# An Antibody Fv against a Chloroflexota DUF86 Domain-Containing Protein

## The target surface and the starting design

The target was a DUF86 domain-containing protein from Chloroflexota, possibly one domain of a longer chain. The binder was an antibody Fv, a VH paired with a VL. All structures and all effects on binding were computed, and none was measured.

The site posed a mixed chemical problem. Target residues Phe72, Phe75, Val86 and Ile87 offered apolar surface, which rewards burial. Around them stood the acidic Glu81, Glu82 and Glu90 and the basic Arg26, Lys68 and Lys94, which demand charge partners or hydrogen bonds. A binder therefore had to cover grease without stranding charge.

Target sequence: MKTTRDYLLDFLDYIAKVEQFTREGRERFLTDEKTQMATLRGFEVIGEIAKRLPESLLEQQPEIEWKKIKGFRDFLAHHYEEVLPVIVWESVEKLPELRAAVEALLASLPLDDE

Starting design: VH: QVQLQQSGPGLVKPSGTLSLTCAVSGAPIDLKYAWSWVRQSPGRGLEWIGGIYGEATADYSPSLKSRVTMSVDQPKNQFSLHLTSVTAADTAVYYCARAGGSSSYWGQGTLVTVSS VL: DIQLTQSPSSLSVSVGDRVTITCRASQAIGKYLAWYQQKPGKAPKLLLYAASKLQSGVPSRFSGSGSGTDFTLTISSLQPEDFATYYCQHINIPFFFGGGTKVEIK

Computed backbone of the complex, before any changes:
């Protein structure tokens, strides 16, 4: 059974994966289908993790649009033919903010034995 | 049902600014889709001018980038095209469109003639 | 930037003929390609999206194939209403069109 700490660590891991997949920049992302597909999968996982975190925890970082992150997962899962790479790239650009927020949530948890 | 209705002058003087507006009905402008302007000069093919998406980010065709701006007015549910320093080469039928996915919506087209 | 090259630029054909139009992208674009039909004085009409998926209301004689760089639009048995110009479009930035293929009566 995963703990809240486990989910936050998974969250950071997948943010790092997507950042690595897209490190060659916007132009390469927009033209490379392999990178696009890997990135889409990463955002699906990120959104699923966000759905499993307590709402009271997420509310500690209100500048993050958590509903949009969760809704994007649903859009990717059910409307994949309507996904535009340019829109996905905008989510990539927000990853530094998201990483900082998740790090802050992780730091806010009680230490040890969790 | 989503419909795109264009408006704007059909005659523009050389060196002037071509300005067109696309009014969207049947749904709000959803920037998860790209909202585009396309033109077609007499006897030639379709030319993508630019699109707006996301956080109202605009991307333009490189050949027109120095002269074109696009904008979206969310409260009025409209998006617009401005092309400056026009010449006779800019005479064309202009279309607004929503691109992407399993659907495509196009405006009715506006013939814009650049002439004195 | 990704460029699309359509061929042929025109075709002279008869009703009942099988028509094949190709679109080649300068780089791999996966499934991000659409096909349109345009008749004089009208806006383009979407035929196929995601390279091969038929738009609602489009006759099944239209089909598409390909992925990556090479794409094909096929009309299995040309009908009188199919005389038109056909365009491919990249459905991502830049959203460029191919040069068009005019399908004319022989």
């Amino acid at each position: 059974m995963k703990t809240t700490r486990d989910y936050l660590l998974d969250f950071l891991d997948y943010i790092a994966k997507v950042e690595q997949f897209t490190r060659e920049g916007r132009e390469r992302f927009l033209t490379d289908e392999k990178t696009q597909m890997a990135t889409l999968r990463g955002f699906e996982v990120i959104g699923e993790i966000a759905k499993r975190l307590p709402e009271s925890l997420l509310e500690q970082q209100p500048e993050i649009e958590w509903k949009k992150i969760k809704g994007f997962r649903d859009f990717l899962a059910h409307h994949y033919e309507e996904v535009l790479p340019v829109i996905v790239w905008e989510s990539v650009e927000k990853l530094p903010e998201l990483r900082a927020a998740v790090e802050a949530l992780l730091a806010s948890l009680p230490l040890d034995d969790e | 049902q989503v419909q795109l209705q264009q408006s704007g002058p059909g005659l523009v003087k050389p060196s002037g600014t071509l300005s067109l507006t696309c009014a969207v009905s049947g749904a709000p402008i959803d920037l998860k889709y790209a909202w585009s302007w396309v033109r077609q000069s007499p006897g030639r093919g379709l030319e993508w001018i630019g699109g707006i998406y996301g956080e109202a980010t605009a991307d333009y065709s490189p050949s027109l980038k120095s002269r074109v701006t696009m904008s979206v007015d969310q409260p009025k549910n409209q998006f617009s095209l401005h092309l400056t320093s026009v010449t006779a080469a800019d005479t064309a039928v202009y279309y607004c469109a929503r691109a992407g996915g399993s659907s495509s919506y196009w405006g009715q087209g506006t013939l814009v003639t650049v002439s004195s | 930037d990704i460029q699309l090259t359509q061929s042929p630029s025109s075709l002279s054909v008869s009703v009942g003929d099988r028509v094949t139009i190709t679109c080649r992208a300068s780089q791999a674009i996966g499934k991000y390609l659409a096909w349109y039909q345009q008749k004089p004085g009208k806006a383009p009409k979407l035929l196929l999206y995601a390279a091969s998926k038929l738009q609602s209301g489009v006759p099944s004689r239209f089909s598409g194939s390909g992925s990556g760089t090479d794409f094909t639009l096929t009309i299995s048995s040309l009908q009188p209403e199919d005389f038109a110009t056909y365009y491919c479009q990249h459905i991502n930035i830049p959203f460029f069109f191919g040069g068009g293929t005019k399908v004319e009566i022989k």

Residues were numbered sequentially along each chain, not by an antibody scheme. In the starting design, VH Tyr53 lay against target Val86 and Ile87, VH Glu55 paired with target Lys94, and VH Asp59 paired with target Arg26. VH Lys32 rested on target Phe75, and VH Ser102 hydrogen-bonded to target Glu82. From the light chain, Lys53 paired with target Glu81, while Tyr32, Asn92 and Ile93 covered target Pro85, Val86 and Leu30. This was the first working design.

## CDR-H2 and the light-chain loops

With VH Gly54Leu, the binder was predicted to grip the target worse. Gly54, in CDR-H2, had made only marginal contact with target Ile87 and Glu90, and the leucine could not be placed reliably. A bulky apolar side chain probably suited the neighbourhood of charged Glu90 poorly. The working design kept its glycine.

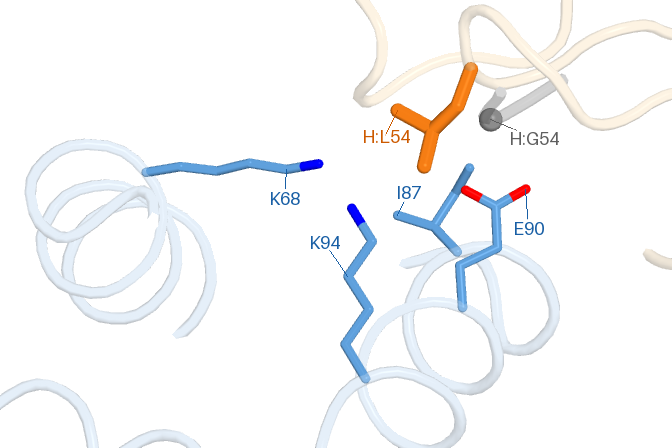
VH Gly54Leu in CDR-H2, with the old side chain in gray, the new one in orange, and target residues Lys68, Ile87, Glu90 and Lys94 in blue. These views use one predicted model apiece and draw its polar contacts as dashes; the text follows the consensus of the predictions, so the two can differ.

The next mutant combined VH Glu55Arg + VL Lys31Leu + VL Lys53Arg + VL Ile91Asp, and was predicted to be a strongly affinity-reducing change. Glu55 had held target Lys94 by a salt bridge and Glu90 through its backbone; VL Lys53 had paired with target Glu81. VL Lys31 had no lasting contact, and VL Ile91 only grazed target Leu84. None of the new side chains was modelled reliably. Arginine at VH 55 would set like charge near Lys94, a plausible contributor, but the four mutations could not be separated. None was kept.

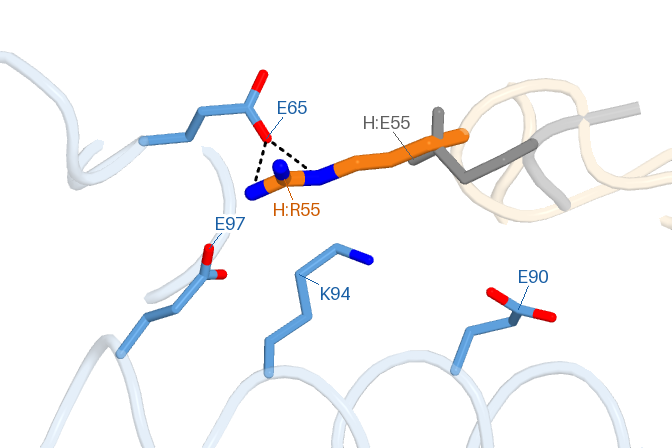
VH Glu55Arg in CDR-H2, with target residues Glu65, Glu90, Lys94 and Glu97.

On the matter of VL Asn92Phe, binding was predicted to suffer. Asn92, in CDR-L3, had sat against target Pro85; the position of the phenylalanine was uncertain. Its much larger ring may simply have been too bulky here. Asparagine stayed.

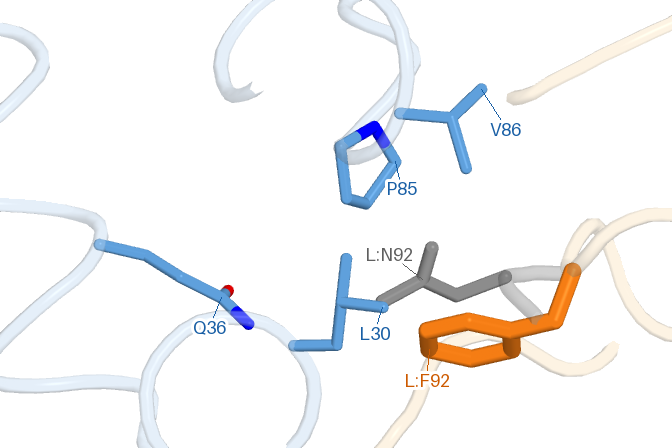
VL Asn92Phe in CDR-L3, with target residues Leu30, Gln36, Pro85 and Val86.

The VL Ile93Lys mutant was predicted to be strongly stabilizing for binding. Ile93, in CDR-L3, had touched target Leu30 and Val86; Lys93 kept only the Val86 contact. Elsewhere, the backbones of VH Gly101 and Ser102 gained hydrogen bonds to target Glu82 and Glu81, while VH Glu55 and Thr57 lost theirs to Glu90. The new CDR-H3 bonds may have contributed, but no direct partner for the lysine's charge appeared, so the size of the gain was only partly explained. Lys93 entered the working design.

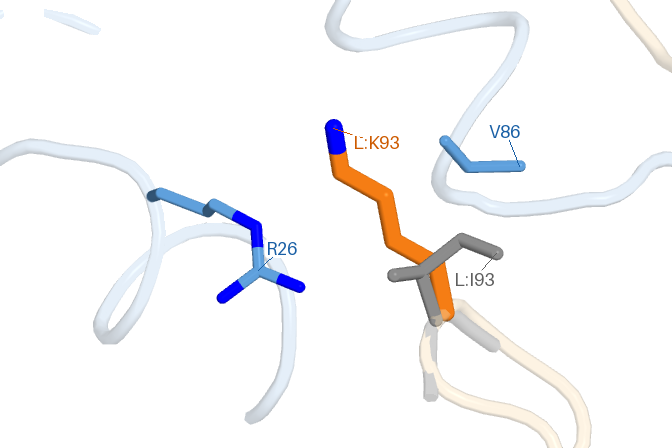
VL Ile93Lys in CDR-L3, with the old binder laid onto the new pose and target residues Arg26 and Val86.

## The heavy-chain loops and CDR-L1

With VH Lys32Tyr + VH Ser102Ala + VH Ser103Arg + VL Lys93Ile, the binder was predicted to grip the target far worse. Tyr32 covered target Phe72 as well as Phe75, and Ile93 still met Val86. In CDR-H3, however, Ala102 and Arg103 merely skimmed target Glu82, where both serines had hydrogen-bonded, and Gly101 lost its bonds there too. Those polar losses may have outweighed new hydrogen bonds from VH Tyr33, Glu55 and Thr57, though no single mutation could be blamed. The working design was unchanged.

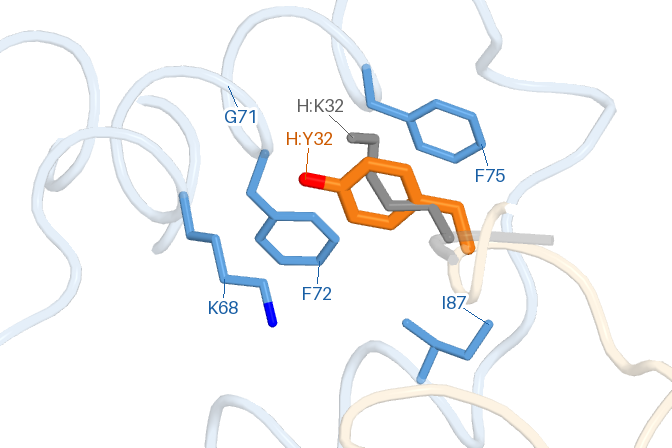
VH Lys32Tyr in CDR-H1, with target residues Lys68, Gly71, Phe72, Phe75 and Ile87.

For the binder in complex with the target, VH Glu55Ala was predicted to be a strongly affinity-reducing change. In the working design, Glu55 paired with target Lys94 but also lay near the like charges of target Glu65 and Glu90. The alanine had no reliably modelled position. Alanine cannot form a salt bridge, and losing the one to Lys94 probably cost more than relief from repulsion returned. Glu55 remained.

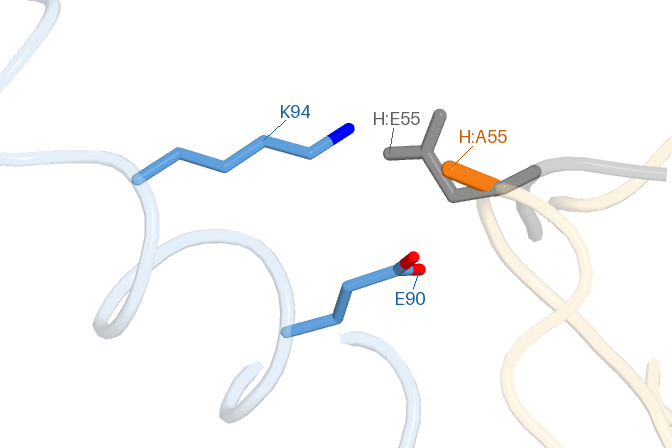
VH Glu55Ala in CDR-H2, with target residues Glu90 and Lys94.

On the matter of VH Leu31Pro + VH Gly101Pro + VH Ser102Gly + VL Lys93Leu, binding was predicted to suffer badly. The whole pose shifted. Pro101 touched target Glu82 and Leu84 but lost the backbone hydrogen bonds Gly101 had made to Glu82, and Gly102 kept none of Ser102's contacts with Glu81 and Glu82. Leu93 reached both Leu30 and Val86, so apolar contact at that position did not rescue the mutant. The lost CDR-H3 bonds offered a likely but unisolated reason, and all four mutations were dropped.

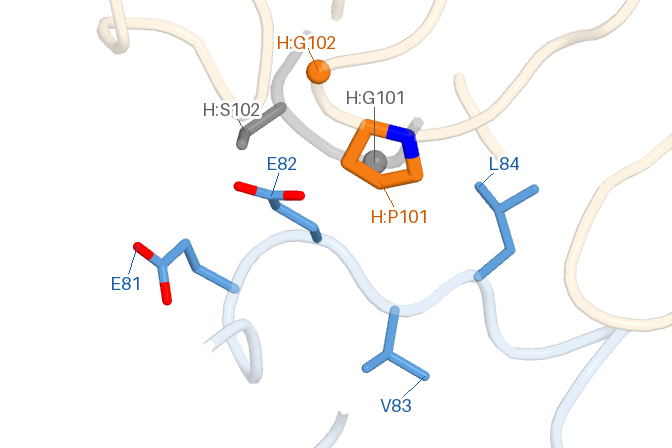
VH Gly101Pro and Ser102Gly in CDR-H3, with target residues Glu81, Glu82, Val83 and Leu84.

The VL Gln27Arg mutant was predicted to be strongly destabilizing for binding. Gln27, in CDR-L1, had only brushed target Glu27; Arg27 formed a salt bridge with it, as opposite charges should. Yet the hydrogen bonds from VH Gly101 to target Glu82 disappeared, a loss that may have outweighed the new pair. The contacts did not fully account for so large a decline. Glutamine was retained.

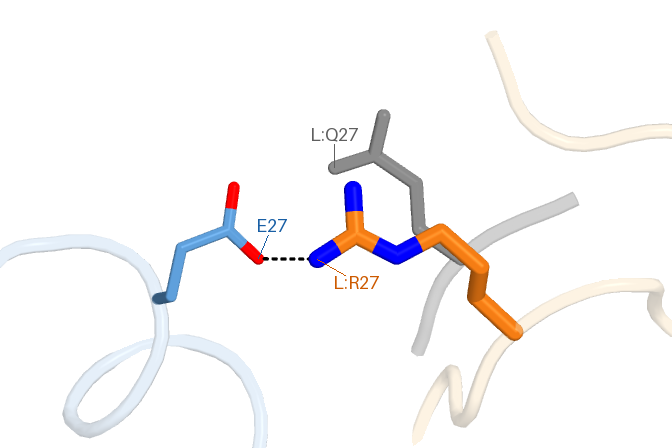
VL Gln27Arg in CDR-L1, with target residue Glu27.

## The apolar patch and its charged rim

With VH Tyr53Arg, the binder was predicted to grip the target far worse. Tyr53, in CDR-H2, had covered target Val86 and Ile87 with its aromatic ring. The arginine could not be placed with confidence, and a charged side chain was probably a poor replacement on this apolar ground. Tyrosine stayed in the working design.

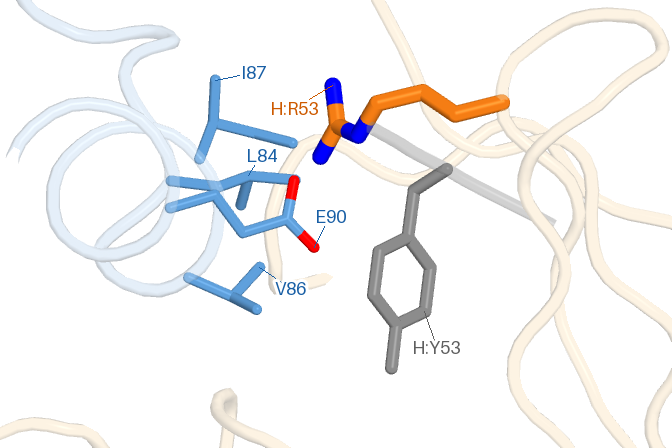
VH Tyr53Arg in CDR-H2, with the variant laid onto the earlier design's pose and target residues Leu84, Val86, Ile87 and Glu90.

The mutant VH Lys32Leu + VH Tyr33Arg + VH Glu55Leu + VH Arg98Ile was predicted to be a strongly affinity-reducing change. Leu32 spread over target Phe72, Phe75 and Leu76, and Arg33 paired with Glu82. Against this, Leu55 lost the salt bridge to Lys94, Ile98 lost a slight contact with Glu82, and the CDR-H3 backbone gave up hydrogen bonds to Glu82. The new contacts apparently did not repay those polar losses, but the individual effects remained unresolved. Nothing was carried forward.

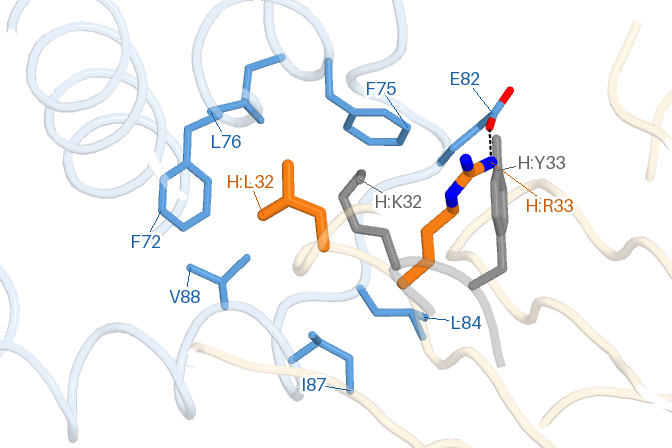
VH Lys32Leu and Tyr33Arg in CDR-H1, with target residues Phe72, Phe75, Leu76, Glu82, Leu84, Ile87 and Val88.

On the matter of VH Lys32Tyr, now made alone, binding was predicted to improve. Where Lys32 had rested only on target Phe75, Tyr32 covered Gly71, Phe72 and Phe75, and its side chain hydrogen-bonded to the backbone of Lys68 and Phe72. An aromatic residue with a polar hydroxyl group plausibly suited this surface better than a charged lysine. Tyr32 joined Lys93 in the working design.

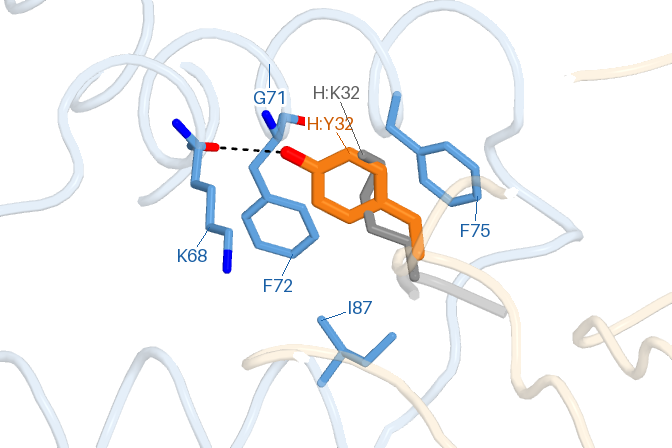
VH Lys32Tyr in CDR-H1, with target residues Lys68, Gly71, Phe72, Phe75 and Ile87.

The VH Gly101Ala mutant was predicted to be neutral for binding. Ala101 kept a backbone hydrogen bond with target Glu82 and added side-chain contact there, while the neighbouring Ser102 lost its backbone bond with Glu81. One methyl group is a small change, and the gain and loss may have offset each other. Gly101 stayed for the time being.

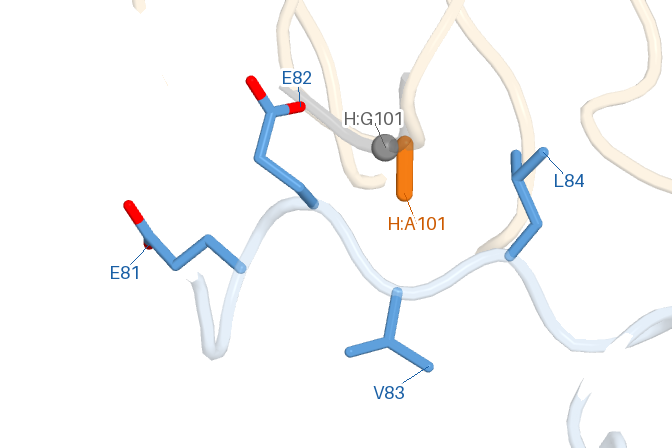
VH Gly101Ala in CDR-H3, with target residues Glu81, Glu82, Val83 and Leu84.

With VH Tyr53Ile + VH Gly54Leu + VL Ile29Val + VL Asn92His, the binder was predicted to grip the target far worse. Ile53 retained only slight contact with target Val86 and Glu90. Leu54 lay against Lys68, Glu90 and Ser91, Val29 lost slight contacts with Leu30 and Thr31, and His92 exchanged Pro85 and Val86 for Leu30. Even a new salt bridge between VL Lys93 and Glu90 did not compensate. Loss of the broad Tyr53 ring was a plausible factor, though not an isolated one. The working design was left alone.

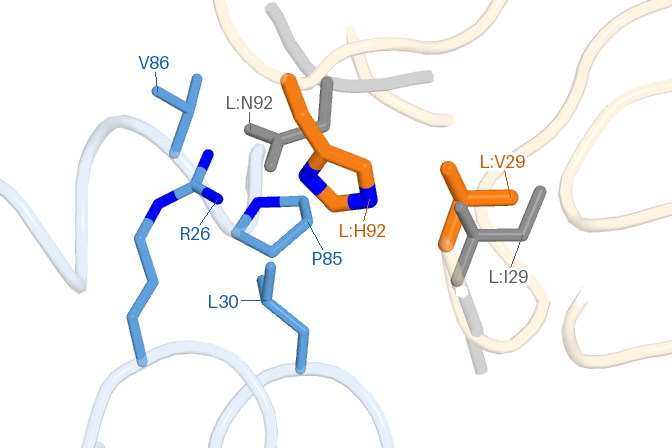
VL Asn92His in CDR-L3 and Ile29Val in CDR-L1, with target residues Arg26, Leu30, Pro85 and Val86.

## CDR-H2, CDR-H3 and the edge of CDR-L3

For the binder in complex with the target, VH Ala58Thr was predicted to be an affinity-neutral change. Neither side chain made lasting contact with the target, which probably explains the result, although nearby VH Thr57 gained a hydrogen bond to target Glu90. Ala58 was kept.

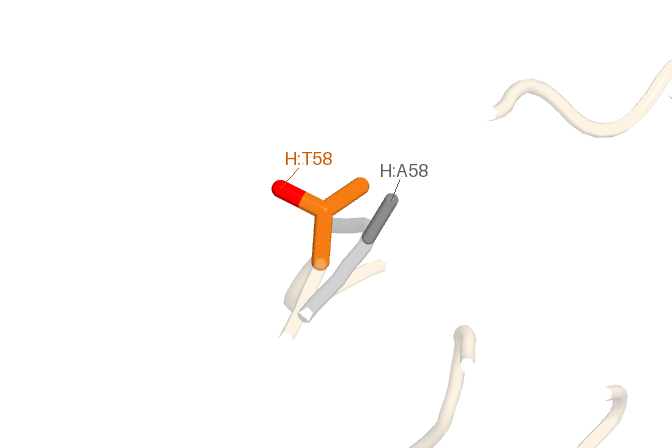
VH Ala58Thr in CDR-H2, with no target residue close enough to be drawn.

On the matter of VH Leu31Pro + VH Glu55Ala + VH Gly101Ala + VH Ser102Ala, binding was predicted to improve. Pro31 settled on target Lys68, where Leu31 had only grazed Ile87. Ala55 removed a negative charge from beside Glu65 and Glu90; in this working design Glu55 had touched Lys94 without a recognized salt bridge, which may be why its loss was now tolerated. Ala101 kept a backbone bond with Glu82, and Ala102 kept its own while losing Ser102's other hydrogen bonds. Gly101Ala had been neutral alone, but the gain could not be divided among the rest. All four mutations were carried forward.

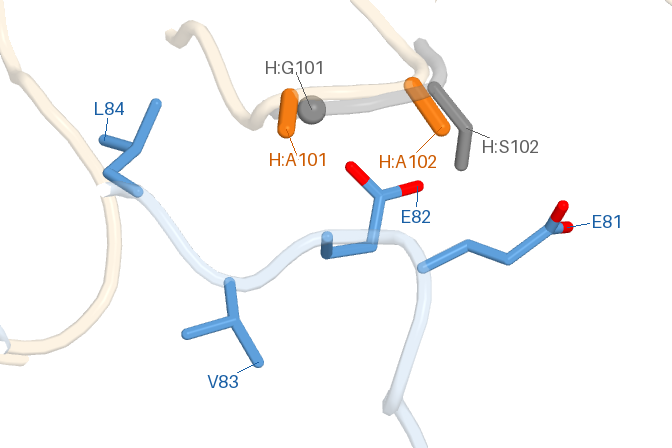
VH Gly101Ala and Ser102Ala in CDR-H3, with target residues Glu81, Glu82, Val83 and Leu84.

The VL Asn92Leu mutant was predicted to be neutral for binding. Asn92 had touched target Pro85 and Val86, and its side chain had hydrogen-bonded to the Val86 backbone. Leu92 gave up that bond but met Leu30 and Pro85, so apolar contact may have balanced the polar loss. The asparagine was retained.

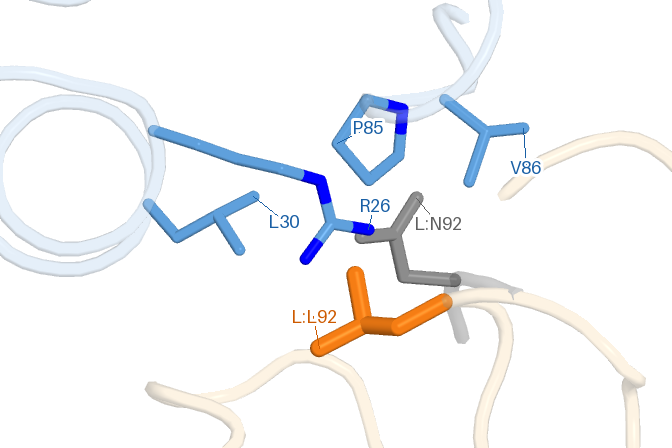
VL Asn92Leu in CDR-L3, with target residues Arg26, Leu30, Pro85 and Val86.

With VL Asn92Gly, the binder was predicted to grip the target about as well as before. Glycine, lacking a side chain, kept only a trace of contact with target Pro85 and lost the bond to Val86, while VL Phe95 moved onto Leu84. The Asn92 contacts therefore seemed to contribute little overall. Asn92 remained.

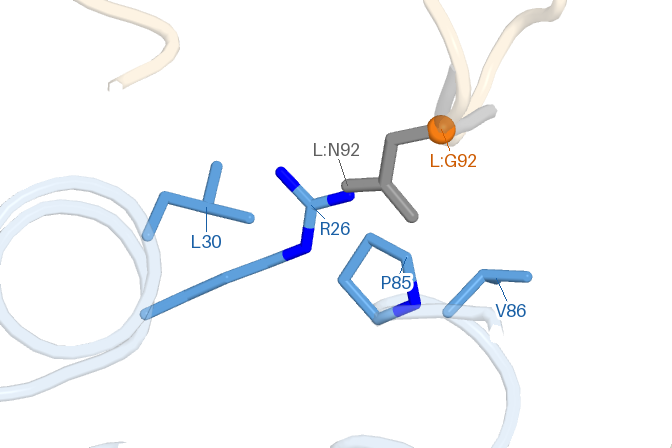
VL Asn92Gly in CDR-L3, with target residues Arg26, Leu30, Pro85 and Val86.

## The final complex

The overall best was the working design carrying VH Leu31Pro, Lys32Tyr, Glu55Ala, Gly101Ala and Ser102Ala with VL Ile93Lys. It was predicted to bind far better than the starting design.

Final design: VH: QVQLQQSGPGLVKPSGTLSLTCAVSGAPIDPYYAWSWVRQSPGRGLEWIGGIYGAATADYSPSLKSRVTMSVDQPKNQFSLHLTSVTAADTAVYYCARAGAASSYWGQGTLVTVSS VL: DIQLTQSPSSLSVSVGDRVTITCRASQAIGKYLAWYQQKPGKAPKLLLYAASKLQSGVPSRFSGSGSGTDFTLTISSLQPEDFATYYCQHINKPFFFGGGTKVEIK

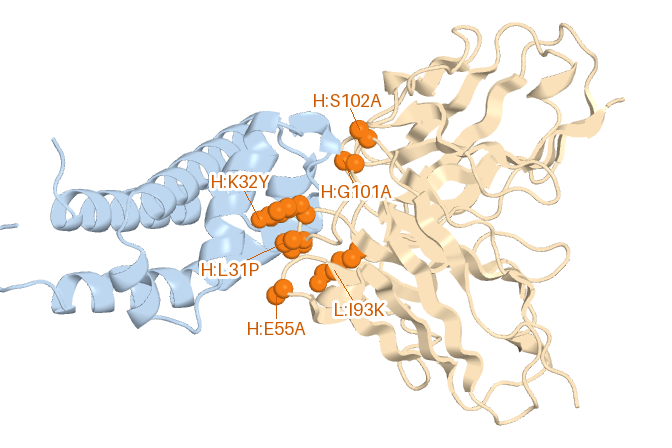
The whole final complex, with the target in pale blue, the binder in pale orange, and side chains that differ from the start as orange spheres.

## What this target wants from a binder

The predictions favored aromatic side chains over the apolar patch. Tyrosine at VH 32 had the clearest support, improving binding on its own by covering target Phe72 and Phe75 while reaching backbone polar groups. Tyrosine at VH 53 suited target Val86 and Ile87; arginine there was strongly unfavorable, and isoleucine appeared only in a losing combination. VH Tyr33, resting on Phe75 and Glu82, was never tested alone.

Along the acidic edge, the predictions favored small CDR-H3 residues that left backbone hydrogen bonds to target Glu82 intact. Glycine and alanine were equivalent at VH 101, whereas proline there belonged to a failing group. Alanine at VH 102 appeared in both a losing and a winning combination, so its own effect stayed open. In the final design, VH Ser103 also bonded to Glu82, while VL Tyr49 and Lys53 engaged Glu81.

Lysine at VL 93 was strongly favored over isoleucine, although the contacts only partly showed why; returning to isoleucine or leucine occurred only within losing groups. VL 92 tolerated asparagine, leucine or glycine, but not phenylalanine. VH 58, away from the target, accepted threonine.

The predictions also counselled against leucine at VH 54 and arginine at VL 27, where even a new salt bridge accompanied a large loss. VH 55 depended on context: alanine was harmful alone in an earlier design, yet formed part of a later improvement. A new charge pair or apolar contact was thus no guarantee of better predicted binding, especially when CDR-H3 lost its hold on Glu82.